# Mutations in a nanobody directed at a Faecalibacterium phage tail assembly protein

The target is a phage tail assembly protein from Faecalibacterium, possibly a single domain of it, and the binder is a nanobody.

Target sequence: MEDKKLTLAPEVEEPETAEDTNELYIKFAKPYTFGDKTYTGIDLSGLEDVNGAVLKEAGRVVQKLNKGINPATVEMTMEYAVYMAHHVTNLPSDFFWGLRAPDLVSVKGAVVGFLYGGDGED

Starting binder: QVQLQESGGGLVQAGGSLRLSCAASGSVGRINIMGWYRQAPGKQREFVAISIRDSPSYAGSVKGRFTISRDNAKNTVYLQMNSLEPEDTAVYYCNVFVRYFFYWGQGTQVTVSA

Backbone model:
């Protein structure tokens, strides 16, 4: 799928969303520079290939970082979302922690929505 | 876009009961994740109960006393609070996940007198 419009960079890493059905692509509100590269978004489609072992490890990491967290809420944390995004993109966790808040919130929403299918069918 | 309306709070004596309601409206469709949190004066907001695809889970401090339930036709989540204790005094917040965002209600006060 090619981006269809205001392609920002010839980097070719920015799928566009008009007719694009990649709901796991997160377009950032503004270009984001990390290291030597500038990103206009990231692709979380690797979530489709995550298995139970990865989910278990993500949960273990979050509980270790947040002792006393109620286990029922682990998958709702920002730390869980960052771990999952890191895992499926191979971008370091600091990439995500450095995102502007609205963009990180969008990443979290995509992860939670994928795991629980919190969409409306209407 | 999404609007949440909590109700059902109030003043009750210890050992009493209250039932909180939270109705979600707007372009919400089906909502898989609905829950309740609370914040007591001088404390951080804490988890109370969550319903994920009709599967309930509870904080340890309320397990056995509180029951979360939902009416999917009305996109409404309820919290039945029994055997209330003064330590349950807090503002209770409804929380739902719709599409890609969590939404919070304005909160409803629950006060449990000794």
């Amino acid at each position: 799928m090619e981006d269809k419009k205001l392609t920002l960079a010839p980097e070719v890493e920015e799928p566009e969303t008009a007719e694009d059905t990649n709901e796991l692509y997160i377009k950032f509100a503004k270009p984001y520079t990390f290291g030597d590269k500038t990103y206009t978004g990231i692709d979380l489609s690797g979530l489709e290939d995550v298995n139970g072992a990865v989910l278990k490890e993500a949960g273990r990491v979050v509980q270790k970082l947040n002792k006393g967290i109620n286990p029922a809420t682990v998958e709702m944390t920002m730390e869980y979302a960052v771990y999952m995004a890191h895992h499926v993109t191979n971008l370091p966790s600091d990439f995500f922690w450095g995102l502007r808040a609205p963009d990180l919130v969008s990443v979290k929403g995509a992860v939670v929505g994928f795991l629980y299918g919190g969409d409306g069918e209407d | 876009q999404v609007q949440l309306q909590e109700s059902g709070g109030g003043l009750v004596q210890a050992g009493g009961s209250l039932r909180l309601s939270c109705a979600a409206s707007g372009s919400v469709g089906r909502i898989n994740i609905m829950g309740w949190y609370r914040q007591a004066p001088g404390k951080q907001r804490e988890f109370v109960a969550i319903s994920i695809r009709d599967s309930p889970s509870y904080a340890g401090s309320v397990k056995g006393r509180f029951t979360i339930s939902r009416d999917n036709a009305k996109n409404t989540v309820y919290l039945q609070m029994n055997s209330l204790e003064p330590e349950d005094t807090a503002v209770y917040y409804c929380n739902v996940f719709v599409r890609y965002f969590f939404y919070w209600g304005q909160g409803t006060q629950v006060t449990v007198s000794a």

Numbering is sequential along each chain rather than by an antibody scheme. All structures and effects on binding are computed, not measured.

The starting binder lays its CDR3 against a target helix: Phe97 packs on Gly109, Val112 and Gly113, Tyr100 on Gly109, and Phe102 on Lys108, Val112 and the loop residue Met76. Binder Ile33 and Ile52 cover target Met76 and Tyr116, while binder Asn32 hydrogen-bonds to the backbone at Tyr116 and Gly117. Framework Phe47 rests on target Asn70 and Thr73, and the backbone of binder Tyr58 bonds to Asn70.

Each variant is made from, and compared with, the best design so far, called the incumbent. Mutations always refer to the binder.

## V28S and F102L

The predicted verdict on V28S with F102L is a severely impaired binder, with no reliable pose. Val28 in CDR1 has no stable target contact, whereas Phe102 lies against target Met76, Lys108 and Val112. Leucine is hydrophobic but smaller, and may cover that patch poorly.

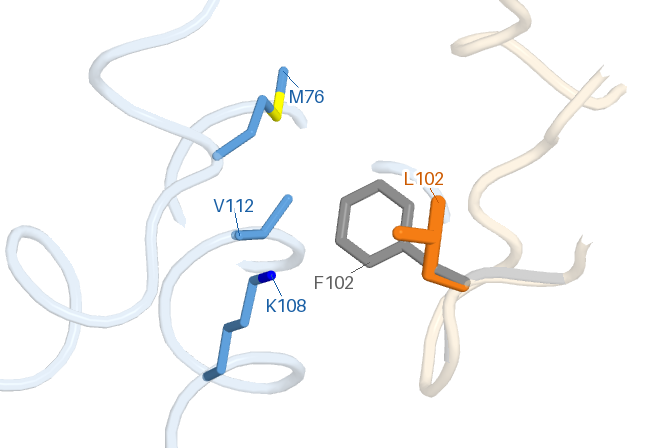
F102L is overlaid on the incumbent's pose beside Met76, Lys108 and Val112, with the old side chain gray, the new one orange and target residues blue. In every panel, a dashed line is a polar contact in that particular model; the text counts only contacts that most of the models share.

## V98T, R99S and F102R

Were the binder to take on V98T, R99S and F102R, the expected result would be a large loss of binding. No dependable pose emerges. Among these CDR3 residues, Val98 has no lasting contact and Arg99 only grazes the target. A plausible cause is the positive charge introduced at 102, beside target Lys108 and two hydrophobic residues.

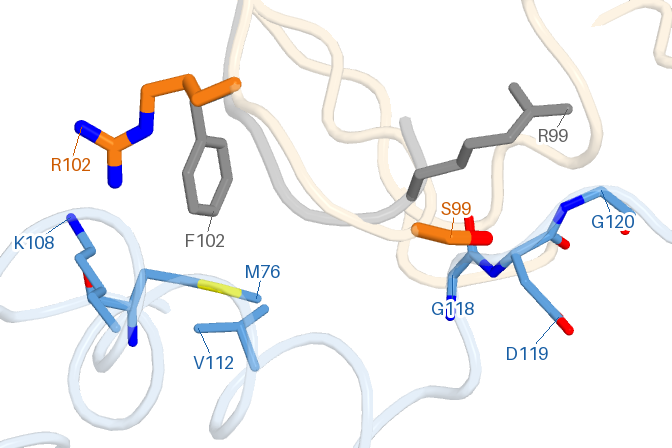
F102R and R99S are overlaid on the incumbent's pose near target Met76, Lys108, Val112 and Gly118 to Gly120.

## N32T and F102L

The N32T, F102L variant is predicted to perform far worse than the incumbent, and its placement is uncertain. It alters both the CDR1 amide that bonds to target Tyr116 and Gly117 and the ring at 102. Either change could be responsible.

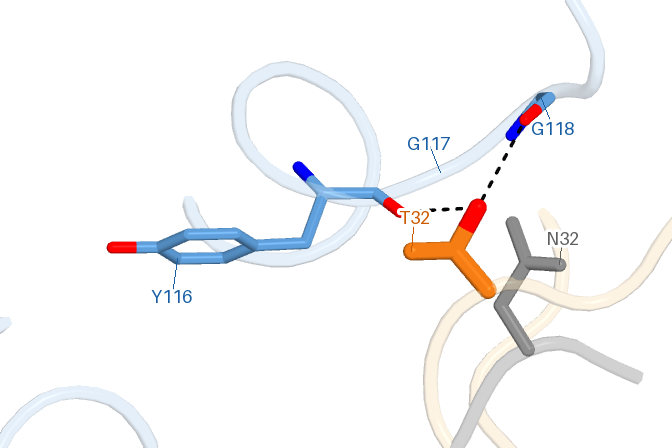
N32T is shown with target Tyr116, Gly117 and Gly118.

## S57L and F102M

Modelling places S57L with F102M far below the incumbent, again without a settled pose. Ser57 in CDR2 only brushes target Ala72. Methionine at 102 is hydrophobic but flexible, so the rigid, flat face of phenylalanine may be what the site needs.

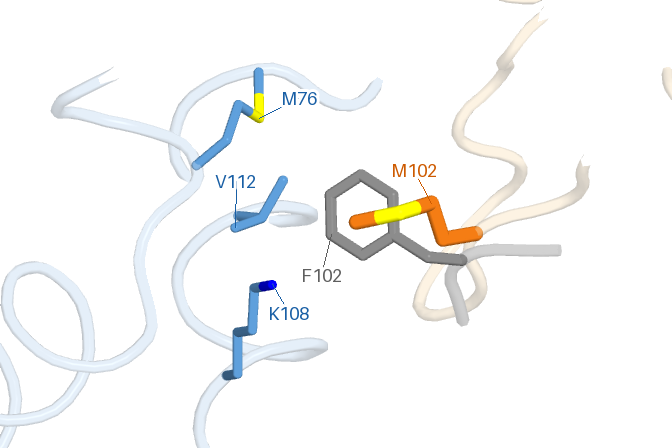
F102M is shown with target Met76, Lys108 and Val112.

## D54E and Y100R

D54E with Y100R is predicted to be strongly stabilizing for binding and becomes the incumbent. Position 54 in CDR2 has no steady contact before or after. Tyr100 packs only on target Gly109, while Arg100 also covers Ala110 and hydrogen-bonds to the backbone of Glu23. Arginine probably supplies the gain, since its long stem can lie on the helix while its tip reaches a second part of the target.

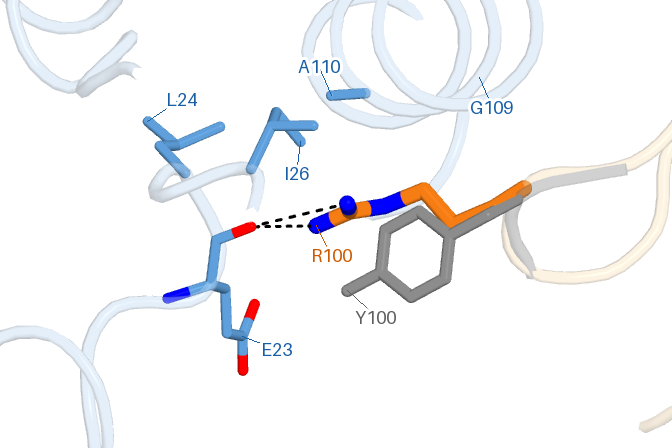
Y100R is shown with target Glu23, Leu24, Ile26, Gly109 and Ala110.

## S57N, Y58V and R100W

For S57N, Y58V and R100W, the computed verdict is a much weaker binder, lacking a credible pose. Bulky tryptophan may be unable to reproduce arginine's bond to target Glu23. The CDR2 changes could also disturb the backbone bond from Tyr58 to target Asn70.

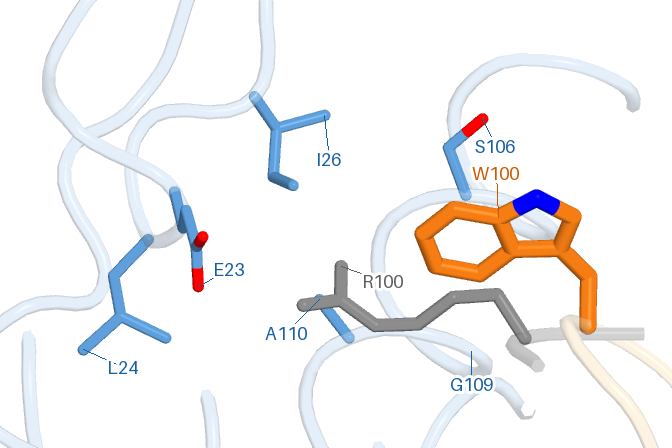
R100W is shown with target Glu23, Leu24, Ile26, Ser106, Gly109 and Ala110.

## N32S, R53H and R100Y

Taking on N32S, R53H and R100Y would bring a large predicted loss of binding and leave the pose unresolved. In the incumbent, Asn32 bonds to target Tyr116 and Asp119, Arg53 in CDR2 packs on Tyr116, and Arg100 reaches Glu23. With three contacting residues changed, the cost cannot be assigned to one.

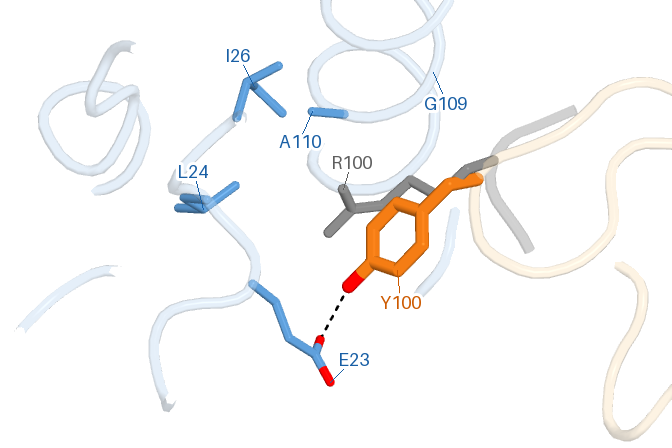
R100Y is shown with target Glu23, Leu24, Ile26, Gly109 and Ala110.

## R30K, R53F and R100F

The R30K, R53F, R100F variant fares far worse in prediction and cannot be placed with confidence. Arg30 in CDR1 only skims target Gly120 and Glu121. Phenylalanine side chains at 53 and 100 cannot form hydrogen bonds, and they remove two positive charges, which may matter near the target's acidic tail.

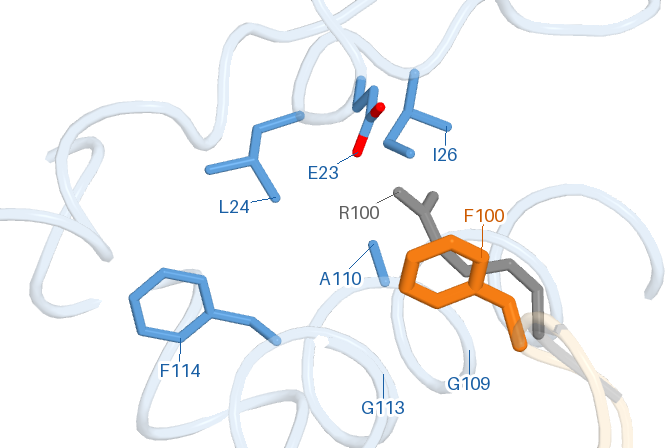
R100F is overlaid on the incumbent's pose near target Glu23, Leu24, Ile26, Gly109, Ala110, Gly113 and Phe114.

## G29S, R100Y and F101L

G29S, R100Y and F101L together rank far below the incumbent in predicted binding. Position 29 in CDR1 stays out of steady contact, and Leu101 in CDR3 only grazes target Val105, on which Phe101 packs. Tyr100 bonds to target Glu23 and packs on Glu23, Gly109 and Gly113, but gives up Ala110 and the positive charge. The contacts alone do not explain so large a drop.

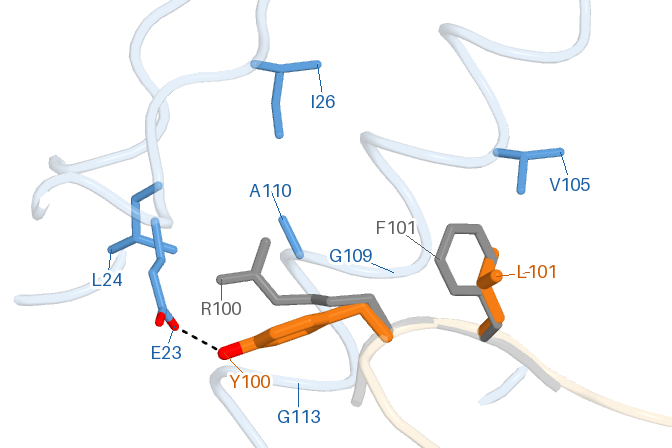
R100Y and F101L are shown with target Glu23, Val105, Gly109, Ala110 and Gly113.

## G29I, R100K and F101L

G29I with R100K and F101L is predicted to be about neutral for binding, and the incumbent stays. Lys100 keeps the charge, the bond to the target Glu23 backbone and the packing on Gly109. Ile29 brushes the target's tail, and Leu101 again loosens contact with Val105. Gains elsewhere (binder Phe47 with Ala72, Arg53 with the Tyr116 backbone) may offset losses (binder Ile52 with Met76, Tyr58 with Asn70).

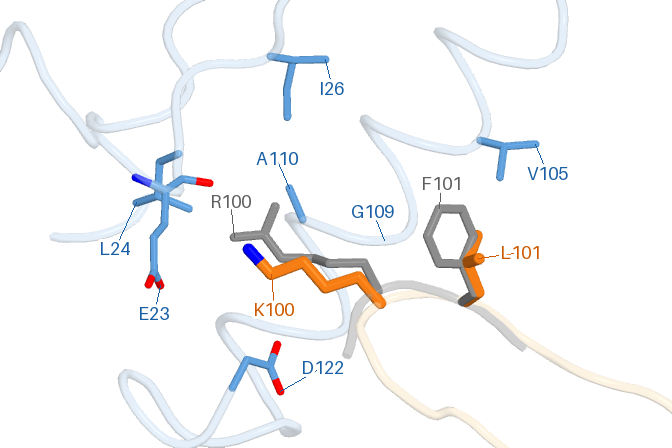
R100K and F101L are shown with target Glu23, Val105, Gly109, Ala110 and Asp122.

## N32S, R53N and V98A

The predicted verdict on N32S, R53N and V98A is an improved binder, which becomes the incumbent. Ser32 gives up asparagine's bonds to target Tyr116 and Asp119, instead packing on Tyr116 and Gly117 and bonding to the Gly117 backbone. Asn53 replaces arginine's packing on Tyr116 with a bond to its backbone, and Ala98 just reaches target Gly118.

Binder Phe97 now packs on Gly118, the backbones of Arg99 and Arg100 bond to that glycine's backbone, and Arg100 forms a salt bridge with target Asp119. Binder Tyr58 loses its bond to Asn70. The three smaller side chains may together let the target's tail settle against CDR3.

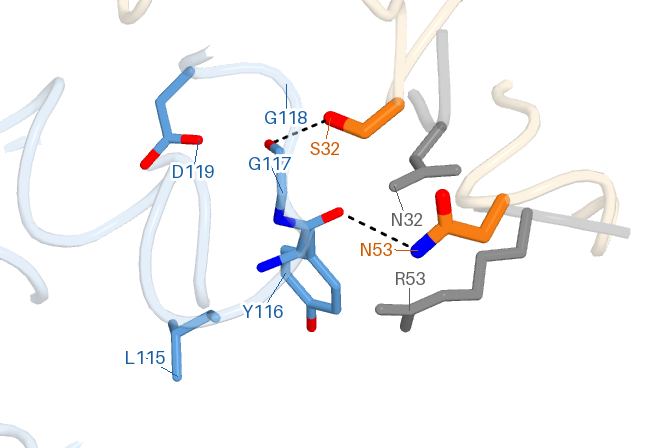
N32S and R53N are shown with target Leu115 to Asp119.

## F97T, R100N and F101V

With F97T, R100N and F101V, the binder would be expected to lose much of its binding, and no reliable pose is found. All three CDR3 side chains shrink. Threonine is probably too small to replace Phe97 across target Gly109, Val112, Gly113 and Gly118, and asparagine cannot form the salt bridge with Asp119.

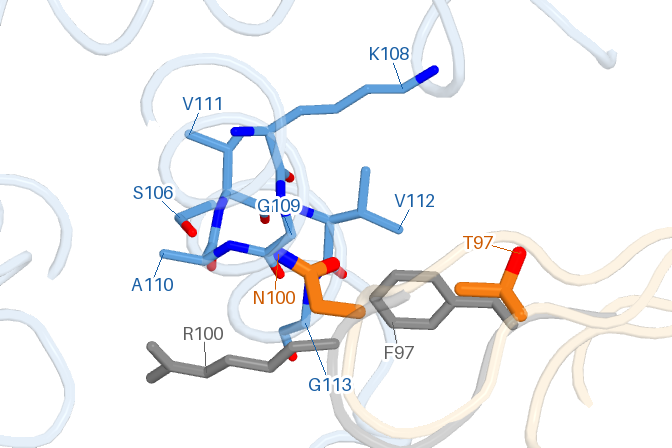
R100N and F97T are overlaid on the incumbent's pose near target Ser106 and Lys108 to Gly113.

## S57L, R100K and F101Y

The S57L, R100K, F101Y variant is computed to perform far worse than the incumbent. Leu57 gains packing on target Ala72, and Tyr101 retains it on Val105. Lys100 still bonds to target Glu23 but loses Ala110, the Gly118 backbone bond and the Asp119 salt bridge. Lysine appears a poorer substitute once position 100 also holds the tail, perhaps because arginine's broad tip can serve more partners.

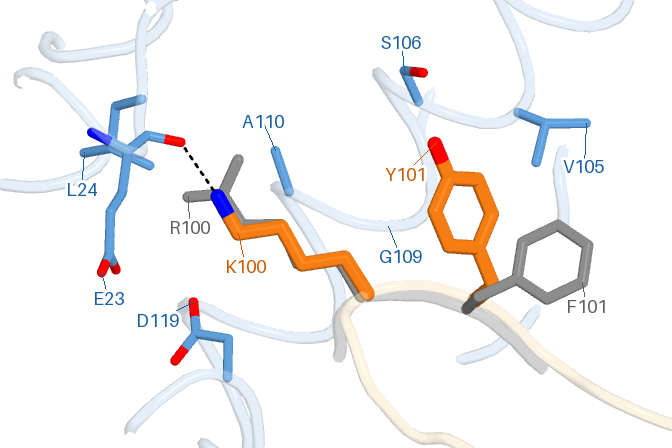
R100K and F101Y are shown with target Glu23, Val105, Gly109, Ala110 and Asp119.

## S32G and R100K

Prediction puts S32G with R100K far below the incumbent. Gly32 has no side chain and keeps none of serine's contacts. Lys100 packs on target Gly109 and Asp119 but no longer bonds to Glu23, Gly118 or Asp119, and binder Arg99 also releases Gly118. Both mutations probably loosen the hold on the tail.

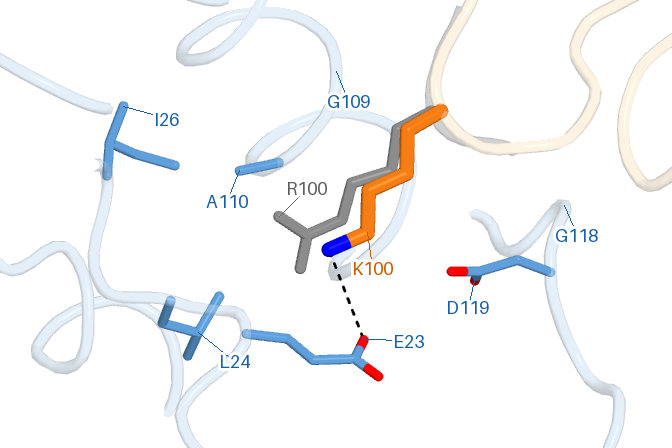
R100K is shown with target Glu23, Gly109, Ala110, Gly118 and Asp119.

## R30H, S32G and A59G

R30H with S32G and A59G is predicted to be destabilizing for binding. His30 gains a backbone bond to target Asp122, and position 59 in CDR2 still only grazes Asn70. Gly32 again loses its contacts, and binder Phe97, Arg99 and Arg100 all let go of target Gly118. Since this happens with Arg100 present, Ser32 may help position the tail for CDR3.

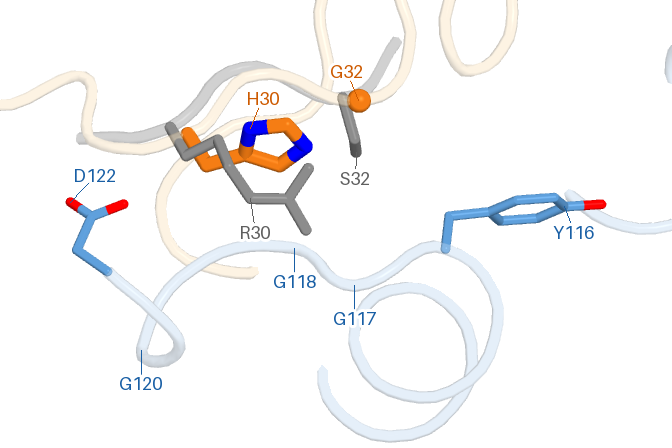
R30H and S32G are shown with target Tyr116, Gly117, Gly118, Gly120 and Asp122.

## V28T, S55T and A98V

For V28T, S55T and A98V, the modelled verdict is an impaired binder. None of the new residues contacts the target steadily. Binder Tyr58 regains its bond to Asn70, but Ser32 loses target Gly117 and Asn53 loses its bond to Tyr116. Valine at 98 may indirectly disturb the tail's fit, although the two threonines cannot be excluded.

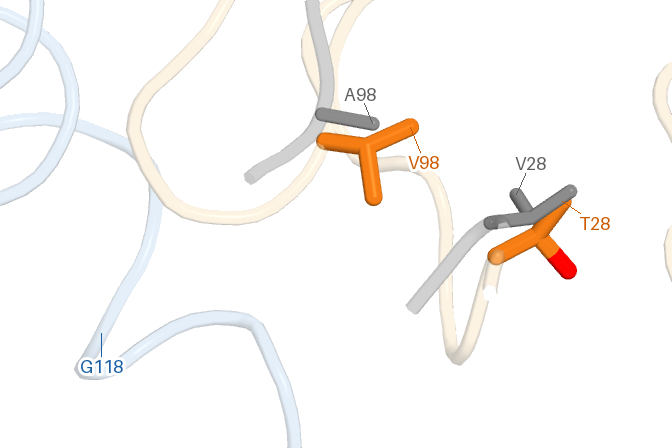
A98V and V28T are shown with target Gly118.

## P56L and F101L

Adopting P56L and F101L brings a predicted improvement in binding, and this variant becomes the incumbent. The contacts do not explain the gain. Position 56 in CDR2 has no steady contact in either form, Leu101 only brushes target Val105, and binder Ile33 stops packing on Tyr116. Removing the proline might relax CDR2, but that is conjecture.

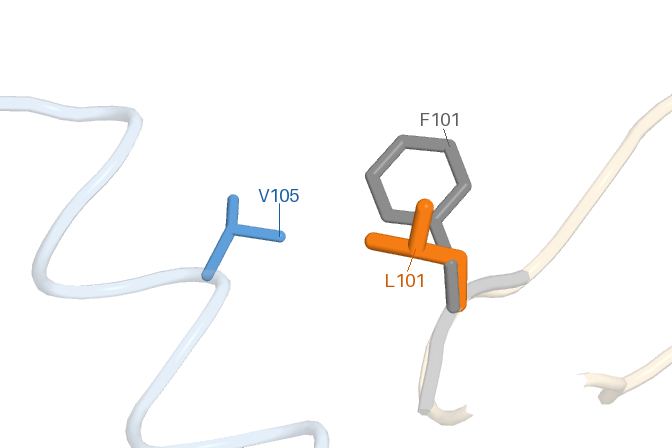
F101L is shown with target Val105.

## F97W and F102M

The F97W, F102M variant is expected to bind far worse than the incumbent and has no dependable pose. Both phenylalanines flanking target Val112 are replaced. Tryptophan may be too large to lie on the glycine-rich helix face, while methionine again removes the ring from Met76 and Lys108.

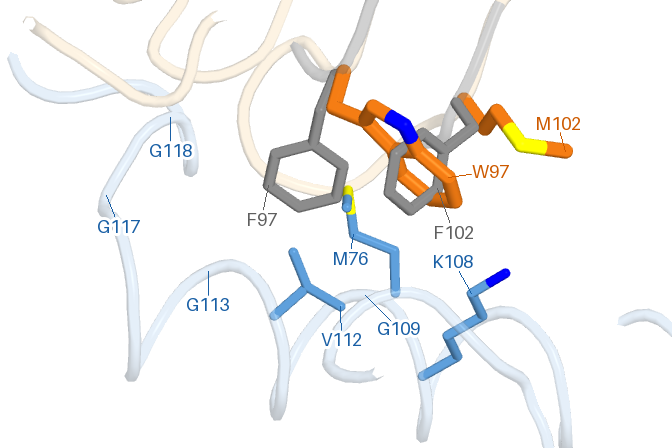
F97W and F102M are overlaid on the incumbent's pose near target Met76, Lys108, Gly109, Val112, Gly113, Gly117 and Gly118.

## Y58V and F102S

Y58V with F102S falls far below the incumbent in predicted binding, and its pose is undetermined. Tyr58 by now only grazes target Asn70. The likelier cause is small, polar Ser102, which could hardly cover target Met76, Lys108 and Val112.

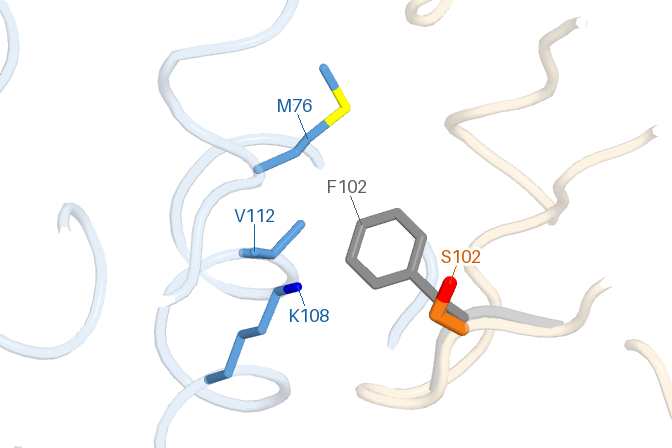
F102S is overlaid on the incumbent's pose beside target Met76, Lys108 and Val112.

## The final design

The best design overall carries N32S, R53N, D54E, P56L, V98A, Y100R and F101L. It is predicted to bind far better than the starting nanobody, and its interface is modelled with confidence.

Final binder: QVQLQESGGGLVQAGGSLRLSCAASGSVGRISIMGWYRQAPGKQREFVAISINESLSYAGSVKGRFTISRDNAKNTVYLQMNSLEPEDTAVYYCNVFARRLFYWGQGTQVTVSA

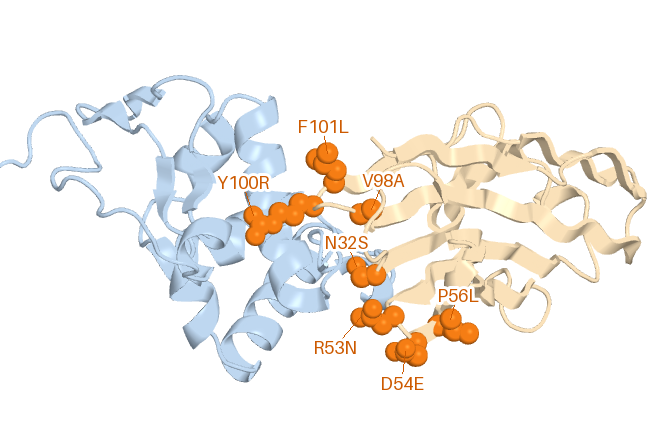
The whole final complex is shown with the target pale blue, the binder pale orange and side chains that differ from the start as orange spheres.

## What the target asks of a binder

The predictions favor phenylalanine at binder positions 97 and 102. The first lies where target Gly109 and Gly113 leave a flat helix surface, and the second covers Met76, Lys108 and Val112. Binder Ile33, Ile50 and Ile52 add hydrophobic packing around Met76 and Tyr116, and Phe47 rests on Asn70 and Thr73.

At binder position 100 they favor arginine, which spans target Glu23, the helix and the tail. Lysine keeps pace only in one variant, made before CDR3 engages the tail. That glycine-rich tail offers mainly backbone, which seems to suit the small polar Ser32 and Asn53, with alanine at 98. In the final design, binder Arg30 and Asn53 bond to the backbone of Tyr116, Ser32 to that of Gly117, and the main chain of Arg99 and Arg100 to Gly118. Position 101 tolerates leucine and does not appear to need a ring.

The predictions argue against replacing either Phe97 or Phe102, putting an uncharged residue at 100, or reducing position 32 to glycine. Because every variant combines mutations, these preferences are inferred from recurring patterns rather than isolated effects.